# Mutating a nanobody against a cupin domain protein

The target was a cupin type-2 domain-containing protein from Actinomycetes.

Target sequence: MSPIDLFDRAVHLLPDGTVESGERRMATDGGGWQLAVFHVDSDADVHAEHWEMHPASDEAVCCLRGSLRLYLRPDIAGAPETTVHLTAGTAFLVPRRRWHRFELDEPSDIMSIGLRGGTRQEPV

Starting nanobody, numbered sequentially along the chain: EVQLVESGGGLVQAGGSLRLSCVASGINIEDRMLAWYRQPPGNERDWVATISPDWILYADSVKGRFTVSRDNAKNTLYLQMNSLEPEDTATYYCWDKDYRIWGQGTLVTVSS

Co-folded model of the target and the binder:
Amino acid sequence: MSPIDLFDRAVHLLPDGTVESGERRMATDGGGWQLAVFHVDSDADVHAEHWEMHPASDEAVCCLRGSLRLYLRPDIAGAPETTVHLTAGTAFLVPRRRWHRFELDEPSDIMSIGLRGGTRQEPV
Amino acid sequence: EVQLVESGGGLVQAGGSLRLSCVASGINIEDRMLAWYRQPPGNERDWVATISPDWILYADSVKGRFTVSRDNAKNTLYLQMNSLEPEDTATYYCWDKDYRIWGQGTLVTVSS
């Protein structure tokens, strides 16, 4: 049995305590959390010109290597964005239904843990 | 191995049309979030359009002129570009959000 390559495959955490590897997908449909790890080199790799929202769960966003900024969109139009700086070894817990986006300070490795169903985007 | 391969670029006069294709292998494109980006000469990649199972978004600069679609049977993403302008000159790339992977691109040149 070989180690899983996290940059190729996701880890799926099922409600019954089963842990298995699988492909990365948007629609892992209600049953299990997806742990995925990404190499990202530029703002385009993180789709930085878009706000993103996950309705199904909170999301843990972890910086494993490098440095990035996470922006939370304010609930009130015209209010300033909240900025969270993530450096290697740090994580932020994004509440469900909170719109967020990313920009990189440098090439980074990011881990995301969450339920991916129903994800929406809006252009900045 | 997941791969995206773009094609359909070429030289076209202003006002003309082109359809770009992005053939995927190693994944099914059904139910995935995929995007088109473009890189004008000497510039960074700019977002063009995103398609998800439930929605489609376009950059303001291309709304009404470009249409993204997918053909699940051919595992292919399309970008129909109408009313092309010289400012649309760029290398066009498709992108898969789940894998953060790019194709190699296809060049579109729009002459005035």

All structures and outcomes below were predicted by computation, and none was tested experimentally.

## 1. D31E and Y99H

D31E with Y99H was predicted to be strongly affinity-reducing. Binder Tyr99, in CDR3, had rested against target Arg24 and hydrogen-bonded to its backbone, while Asp31, in CDR1, only grazed target Arg25. The mutant could not be placed reliably, so its contacts offered no explanation. The starting design remained the running best.

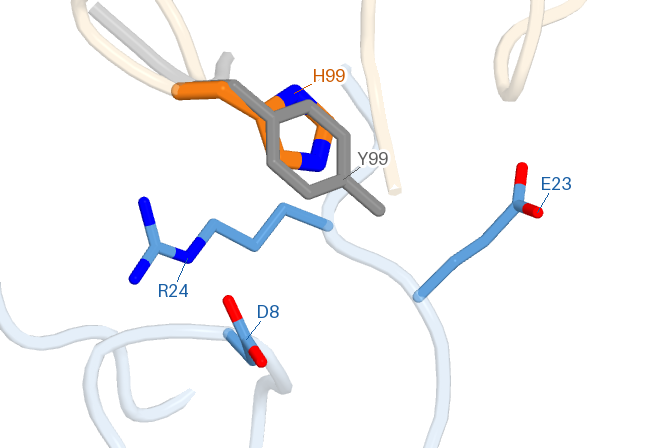
Y99H overlaid on the earlier pose near target Asp8, Glu23 and Arg24, with the old side chain gray, the new one orange and target residues blue. Here and below, any dashes link polar atoms that lie close in one sampled model; the description keeps to bonds found in a majority of the models.

## 2. E30D and K97V

The E30D and K97V mutations compromised predicted affinity. In CDR3, Lys97 had formed a salt bridge with target Glu52, whereas the short, uncharged valine only brushed target Gln121. Losing that bridge probably mattered more than losing the faint contact between CDR1 Glu30 and target Arg25.

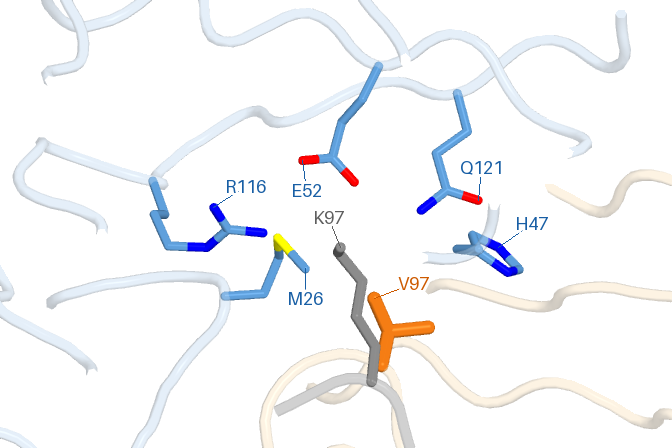
K97V beside target Glu52, Arg116 and Gln121.

## 3. T50L and L57V

Predictions flagged T50L with L57V for a large affinity loss. In CDR2, Thr50 had hydrogen-bonded to target His47, and Leu57 had lain against target Gln121 and Pro123. Leucine lacks threonine's hydroxyl and valine has less reach than leucine, so either contact may have suffered, but no dependable pose emerged.

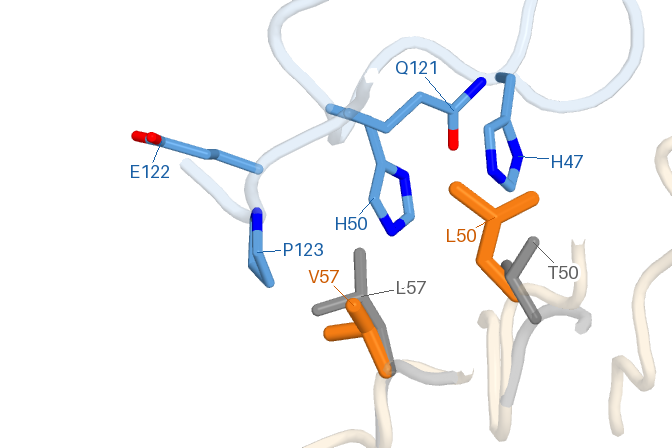
T50L and L57V overlaid on the earlier pose near target His47, Gln121 and Pro123.

## 4. D98E and Y99I

D98E with Y99I was modelled as sharply affinity-reducing. Both original CDR3 residues had hydrogen-bonded to target Arg24 and packed against it. A longer acid beside a branched aliphatic residue may have fitted this target loop poorly, although the mutant's placement was too uncertain to tell.

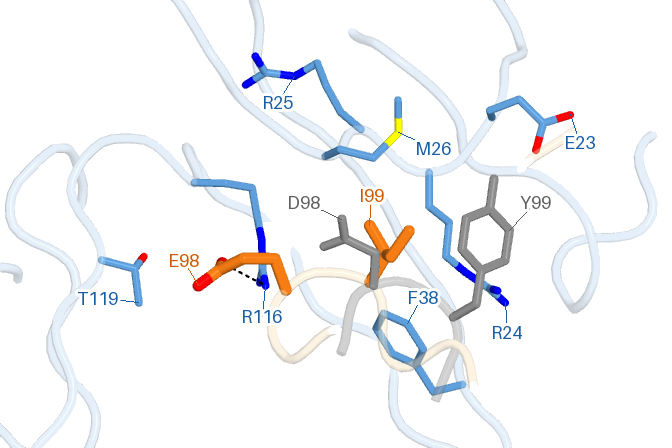
D98E and Y99I beside target Arg24, Arg25 and Met26.

## 5. D31T and Y99H

The D31T and Y99H mutations severely compromised predicted affinity and left no trustworthy pose. Two different replacements for binder Asp31 had now fared alike alongside Y99H. This cast suspicion on the shared histidine, whose smaller ring might cover target Arg24 less well than tyrosine did.

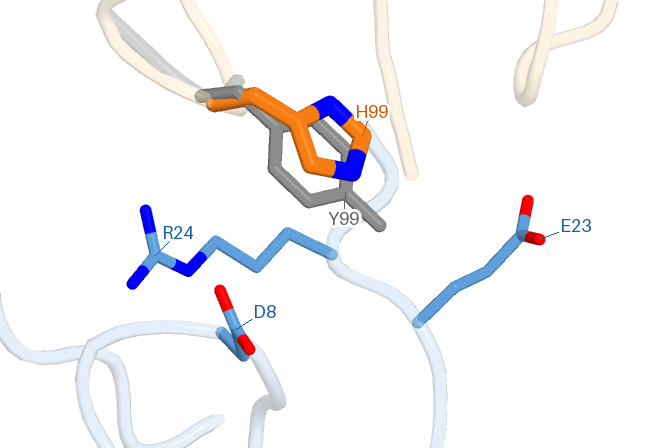
Y99H overlaid on the earlier pose near target Asp8, Glu23 and Arg24.

## 6. W55F and D98T

W55F with D98T was flagged for a predicted affinity loss. In CDR2, phenylalanine preserved tryptophan's packing against target Arg120 and Gln121. Binder Thr98 still touched target Arg24 and Arg25, but the backbone hydrogen bond to Arg24 disappeared. Threonine branches close to the main chain, which may have disturbed the loop's shape.

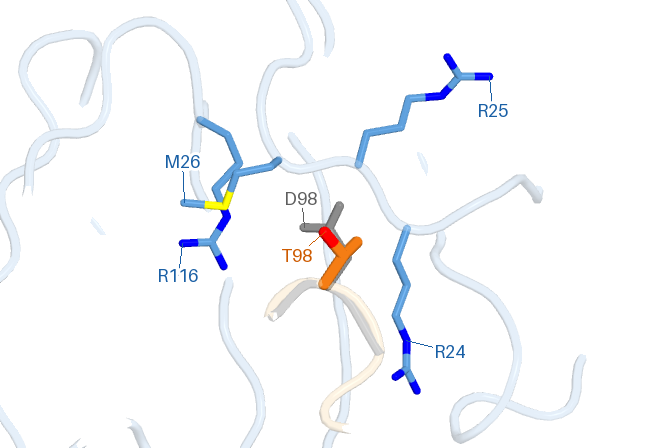
D98T beside target Arg24, Arg25 and Met26.

## 7. Y99N and R100K

The computed effect of Y99N with R100K was strongly affinity-reducing. In CDR3, Arg100 had leaned on target Phe38 and hydrogen-bonded to the backbone of target Asp45. The mutant gave up both arginine's flat guanidinium group and the tyrosine beside target Arg24. Either loss could have mattered, and the binding mode was unresolved.

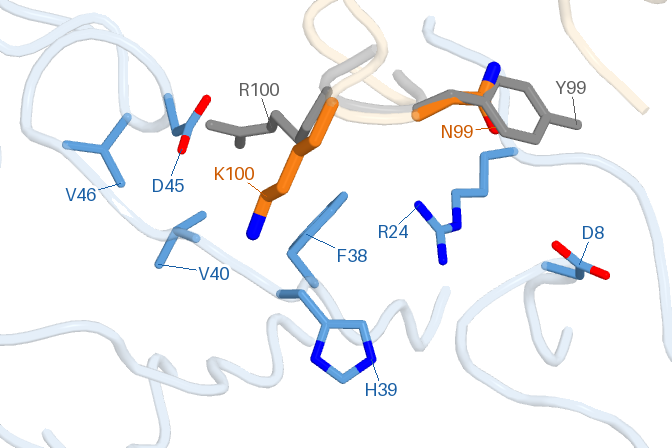
Y99N and R100K overlaid on the earlier pose near target Arg24, Phe38 and Asp45.

## 8. K97S and R100F

The K97S and R100F mutations weakened predicted binding. Binder Phe100 found hydrophobic partners in target Phe38, Val40 and Val46, but lost the hydrogen bond to Asp45. Binder Ser97 only skimmed target Met26 and Arg116, leaving no salt bridge to Glu52. The added packing apparently did not repay the lost polar contacts.

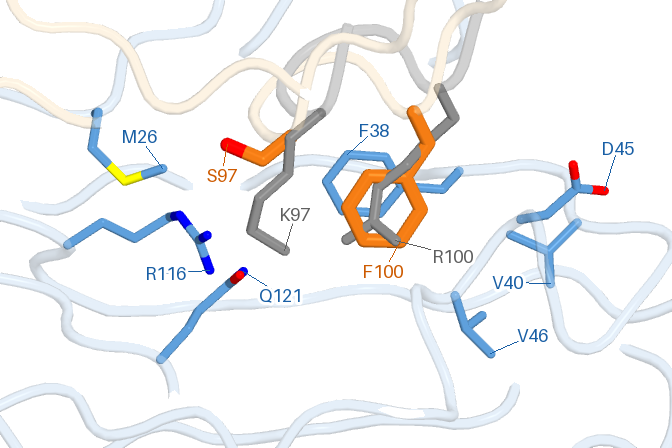
K97S and R100F among target Met26, Phe38, Val40 and Val46.

## 9. K97R and Y99R

Predictions flagged an affinity loss for K97R with Y99R. Binder Arg97 kept the salt bridge to target Glu52, and binder Arg99 formed new ones with target Asp8 and Glu23. However, they also sat near target Arg116 and Arg24, respectively. On this surface of mixed charge, repulsion may have outweighed the added attraction.

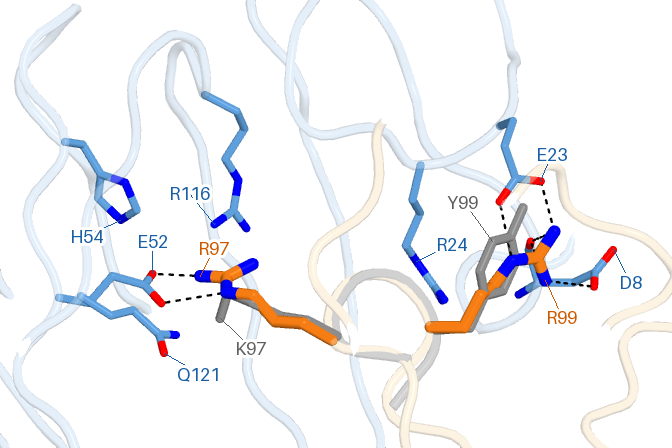
K97R and Y99R among target Asp8, Glu23, Arg24, Glu52 and Arg116.

## 10. N28T and D98L

N28T with D98L was predicted to be affinity-enhancing. Binder Leu98 retained the backbone hydrogen bond to target Arg24 and extended its packing from Arg24 and Arg25 to Met26, which binder Met33 now touched too. Leucine plausibly suited the methionine and the arginines' aliphatic stems. In CDR1, Thr28 gained a backbone hydrogen bond to target Glu23, so either mutation could have contributed. Both were carried forward in the new running best.

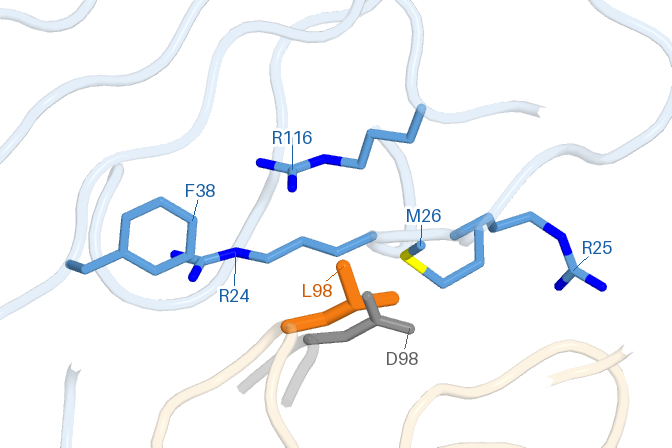
D98L beside target Arg24, Arg25 and Met26.

## 11. P53L and R100D

The P53L and R100D mutations greatly compromised modelled affinity, and no convincing pose was found. Binder Arg100 had contacted target Phe38, Val40 and the Asp45 backbone, a site probably ill suited to a short acid. Pro53 had made no lasting target contact, but may have helped shape CDR2.

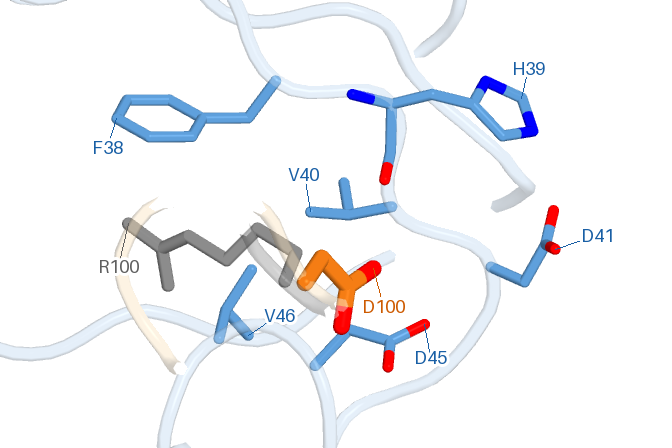
R100D overlaid on the earlier pose near target Phe38, Val40 and Asp45.

## 12. I27K and M33Y

I27K with M33Y was flagged for a steep loss of predicted affinity. In CDR1, Lys27 formed a salt bridge with target Glu23 but approached the positive target Arg9, and binder Thr28 lost its hydrogen bond. Binder Tyr33 kept methionine's packing against target Met26 and Thr119 and bonded to the Thr119 backbone, but lost contact with Gln121. These mixed changes did not fully explain so large a drop.

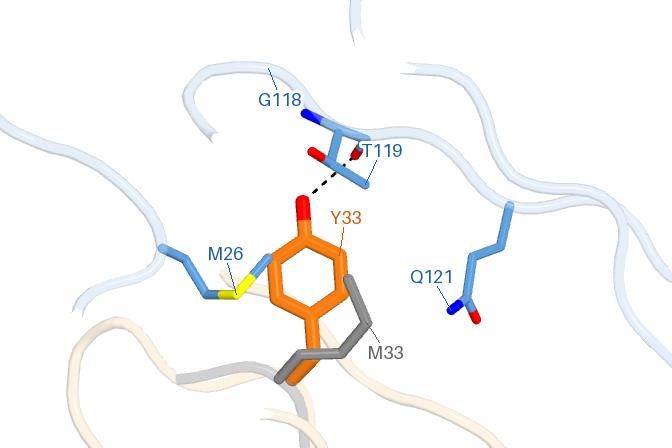
M33Y beside target Met26, Thr119 and Gln121.

## 13. Y99F and R100G

Y99F with R100G was computed to be strongly affinity-reducing, with no reliable placement. Phenylalanine kept the ring of binder Tyr99 but removed its hydroxyl. Glycine deleted the side chain that had reached target Phe38 and Val40, and may also have loosened CDR3. The hydroxyl's own worth therefore remained unknown.

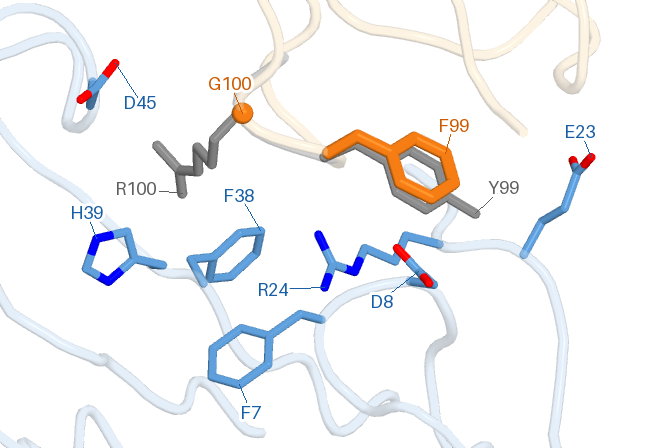
Y99F and R100G near target Arg24, Phe38 and Asp45.

## 14. E30S and R100K

The E30S and R100K mutations lowered predicted affinity. Binder position 30 had no persistent target contact before or after. Binder Lys100 still lay against target Phe38 and Val40, but lacked the hydrogen bond to the Asp45 backbone. This suggested that arginine's reach and bonding geometry mattered beyond its positive charge.

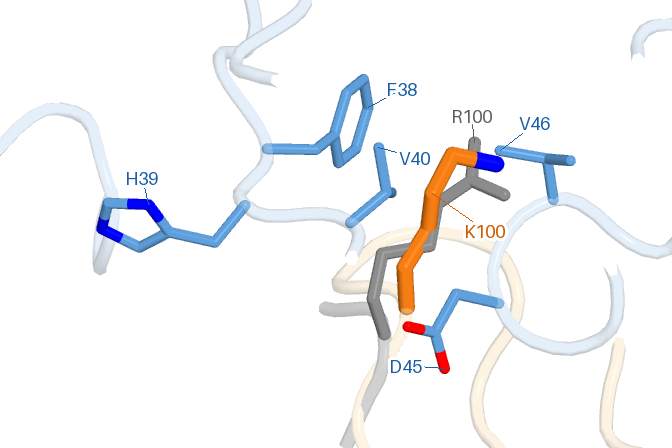
R100K beside target Phe38, Val40 and Asp45.

## 15. R32N and L98N

Predictions flagged R32N with L98N for a large affinity loss. In CDR1, Arg32 had formed a salt bridge with target Glu23 and a hydrogen bond to the Arg24 backbone, and the shorter, neutral asparagine made neither. Binder Asn98 retained leucine's contacts, making Arg32 the likelier loss, although added polarity beside target Met26 could also have hurt.

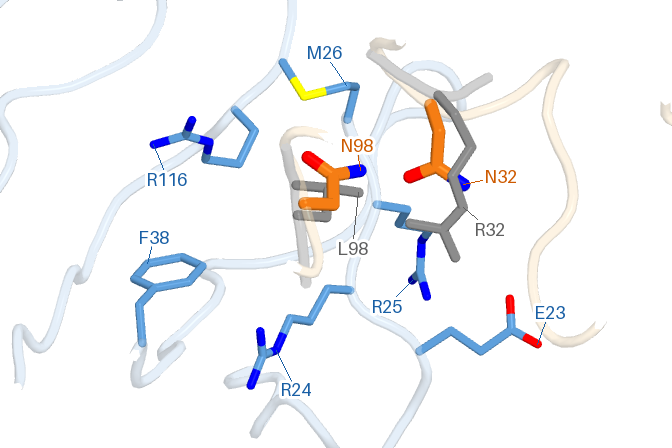
R32N and L98N beside target Glu23, Arg24 and Met26.

## 16. I56T and K97Y

I56T with K97Y was modelled as affinity-enhancing. Binder Lys97 had paired with target Glu52 while sitting near the like-charged Arg116. Tyrosine hydrogen-bonded to both and packed against them, as well as target Met26 and His47. Its neutral ring probably filled the site better, with a hydroxyl able to donate and accept hydrogen bonds.

CDR2 position 56 made no stable target contact in either form, though an indirect contribution remained possible. Elsewhere, binder Leu57 gained packing against target Pro123, binder Arg100 came near target Arg116, and binder Thr28 lost its bond to target Glu23. Both mutations joined N28T and D98L in the running best.

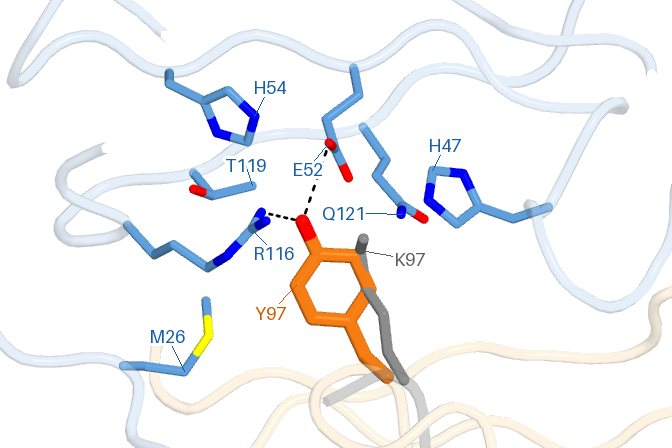
K97Y among target Met26, His47, Glu52 and Arg116.

## 17. L98I and Y99W

The L98I and Y99W mutations compromised expected affinity. Binder Ile98 lost the backbone hydrogen bond to target Arg24 and the packing against Arg25. Binder Trp99 spread across target Asp8, Glu23 and Arg24, bonding to Arg24 through its own backbone. Like threonine earlier, isoleucine may have branched too near the main chain for position 98.

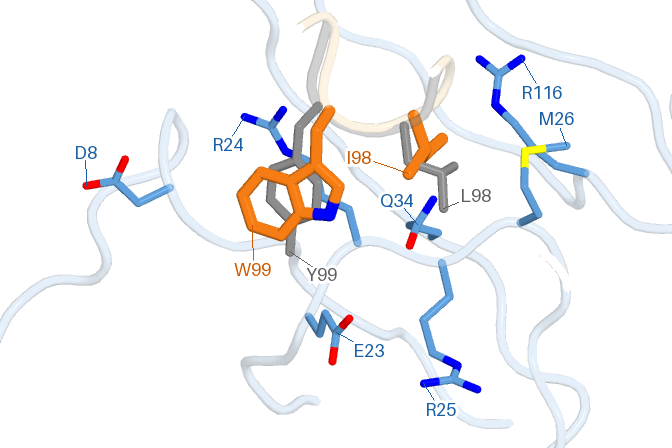
L98I and Y99W near target Asp8, Glu23, Arg24 and Arg25.

## 18. T28G and L98D

T28G with L98D was flagged for a predicted drop in affinity. Binder Asp98 hydrogen-bonded to the backbone of target Met26, but gave up leucine's packing there and the bond to Arg24. Binder Gly28 lost a light touch on target Glu23, and target His47 lost contact with binder Tyr97 while meeting framework Tyr37 and Trp47. Poorer coverage of Met26 was one plausible cause.

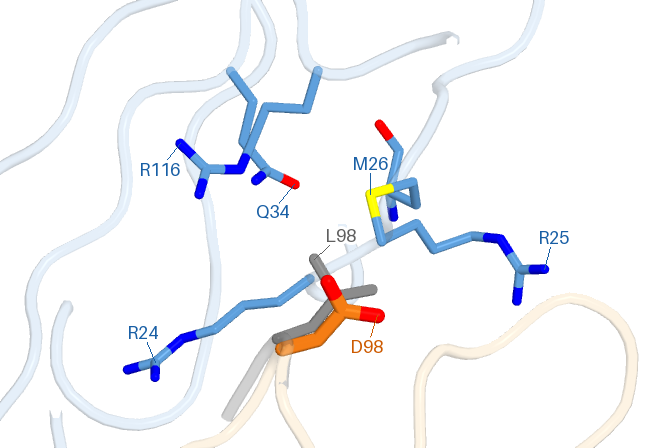
L98D beside target Arg24, Arg25 and Met26.

## 19. Y97K and L98D

Y97K with L98D was predicted to be strongly affinity-reducing. Restoring these starting residues recovered the salt bridge to target Glu52, but sacrificed tyrosine's hydrogen bonds, much of its packing, and leucine's packing against target Met26. The drop exceeded that of the previous mutant, which shared L98D, supporting a role for binder Tyr97 without isolating it.

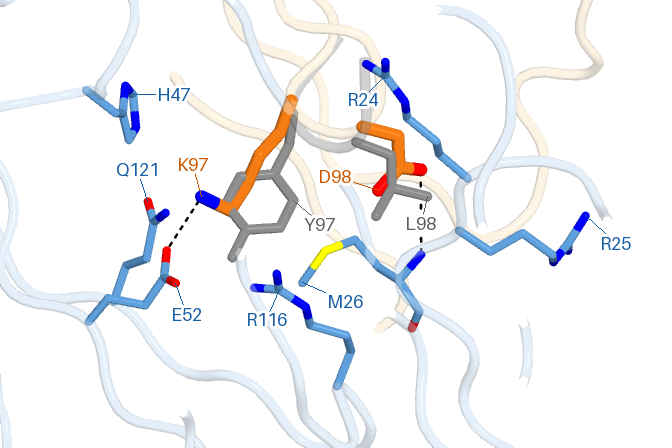
Y97K and L98D among target Arg24, Met26, Glu52 and Arg116.

## The overall best design

Mutant 16, carrying N28T, I56T, K97Y and D98L, was the overall best. It was predicted to bind far better than the starting design, with moderate confidence in its modelled interface.

Final sequence: EVQLVESGGGLVQAGGSLRLSCVASGITIEDRMLAWYRQPPGNERDWVATISPDWTLYADSVKGRFTVSRDNAKNTLYLQMNSLEPEDTATYYCWDYLYRIWGQGTLVTVSS

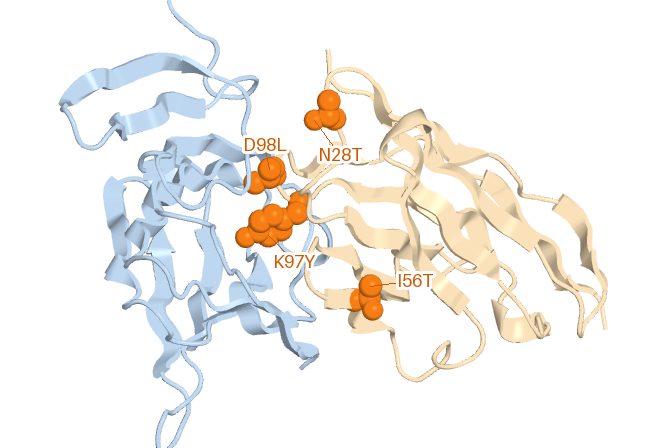
The whole final complex, with the target pale blue, the binder pale orange and side chains that differ from the start as orange spheres.

## What this target wants from a binder

Because mutations came in pairs, preferences at single positions were inferences. In CDR3, the predictions favored a neutral, hydrogen-bonding aromatic at 97, where tyrosine linked target Glu52 and Arg116. At 98 they favored leucine, which covered target Met26 while keeping the backbone bond to Arg24. They also favored retaining binder Tyr99 against target Arg24, binder Arg100 against target Phe38 and Asp45, and binder Arg32 paired with target Glu23.

Large hydrophobic and aromatic side chains completed the modelled interface. Binder Met33, Trp55 and Leu57 lined the target stretch from Thr119 to Pro123. Binder Trp47, Trp95 and Trp102, which were never varied, met the stretch from Ala44 to His50.

The predictions disfavored mutants with small residues at binder position 97, polar or beta-branched residues at 98, or any tested replacement of Arg32, Tyr99 or Arg100. They also disfavored mutants that gained salt bridges by placing new positive charges beside the target's arginines.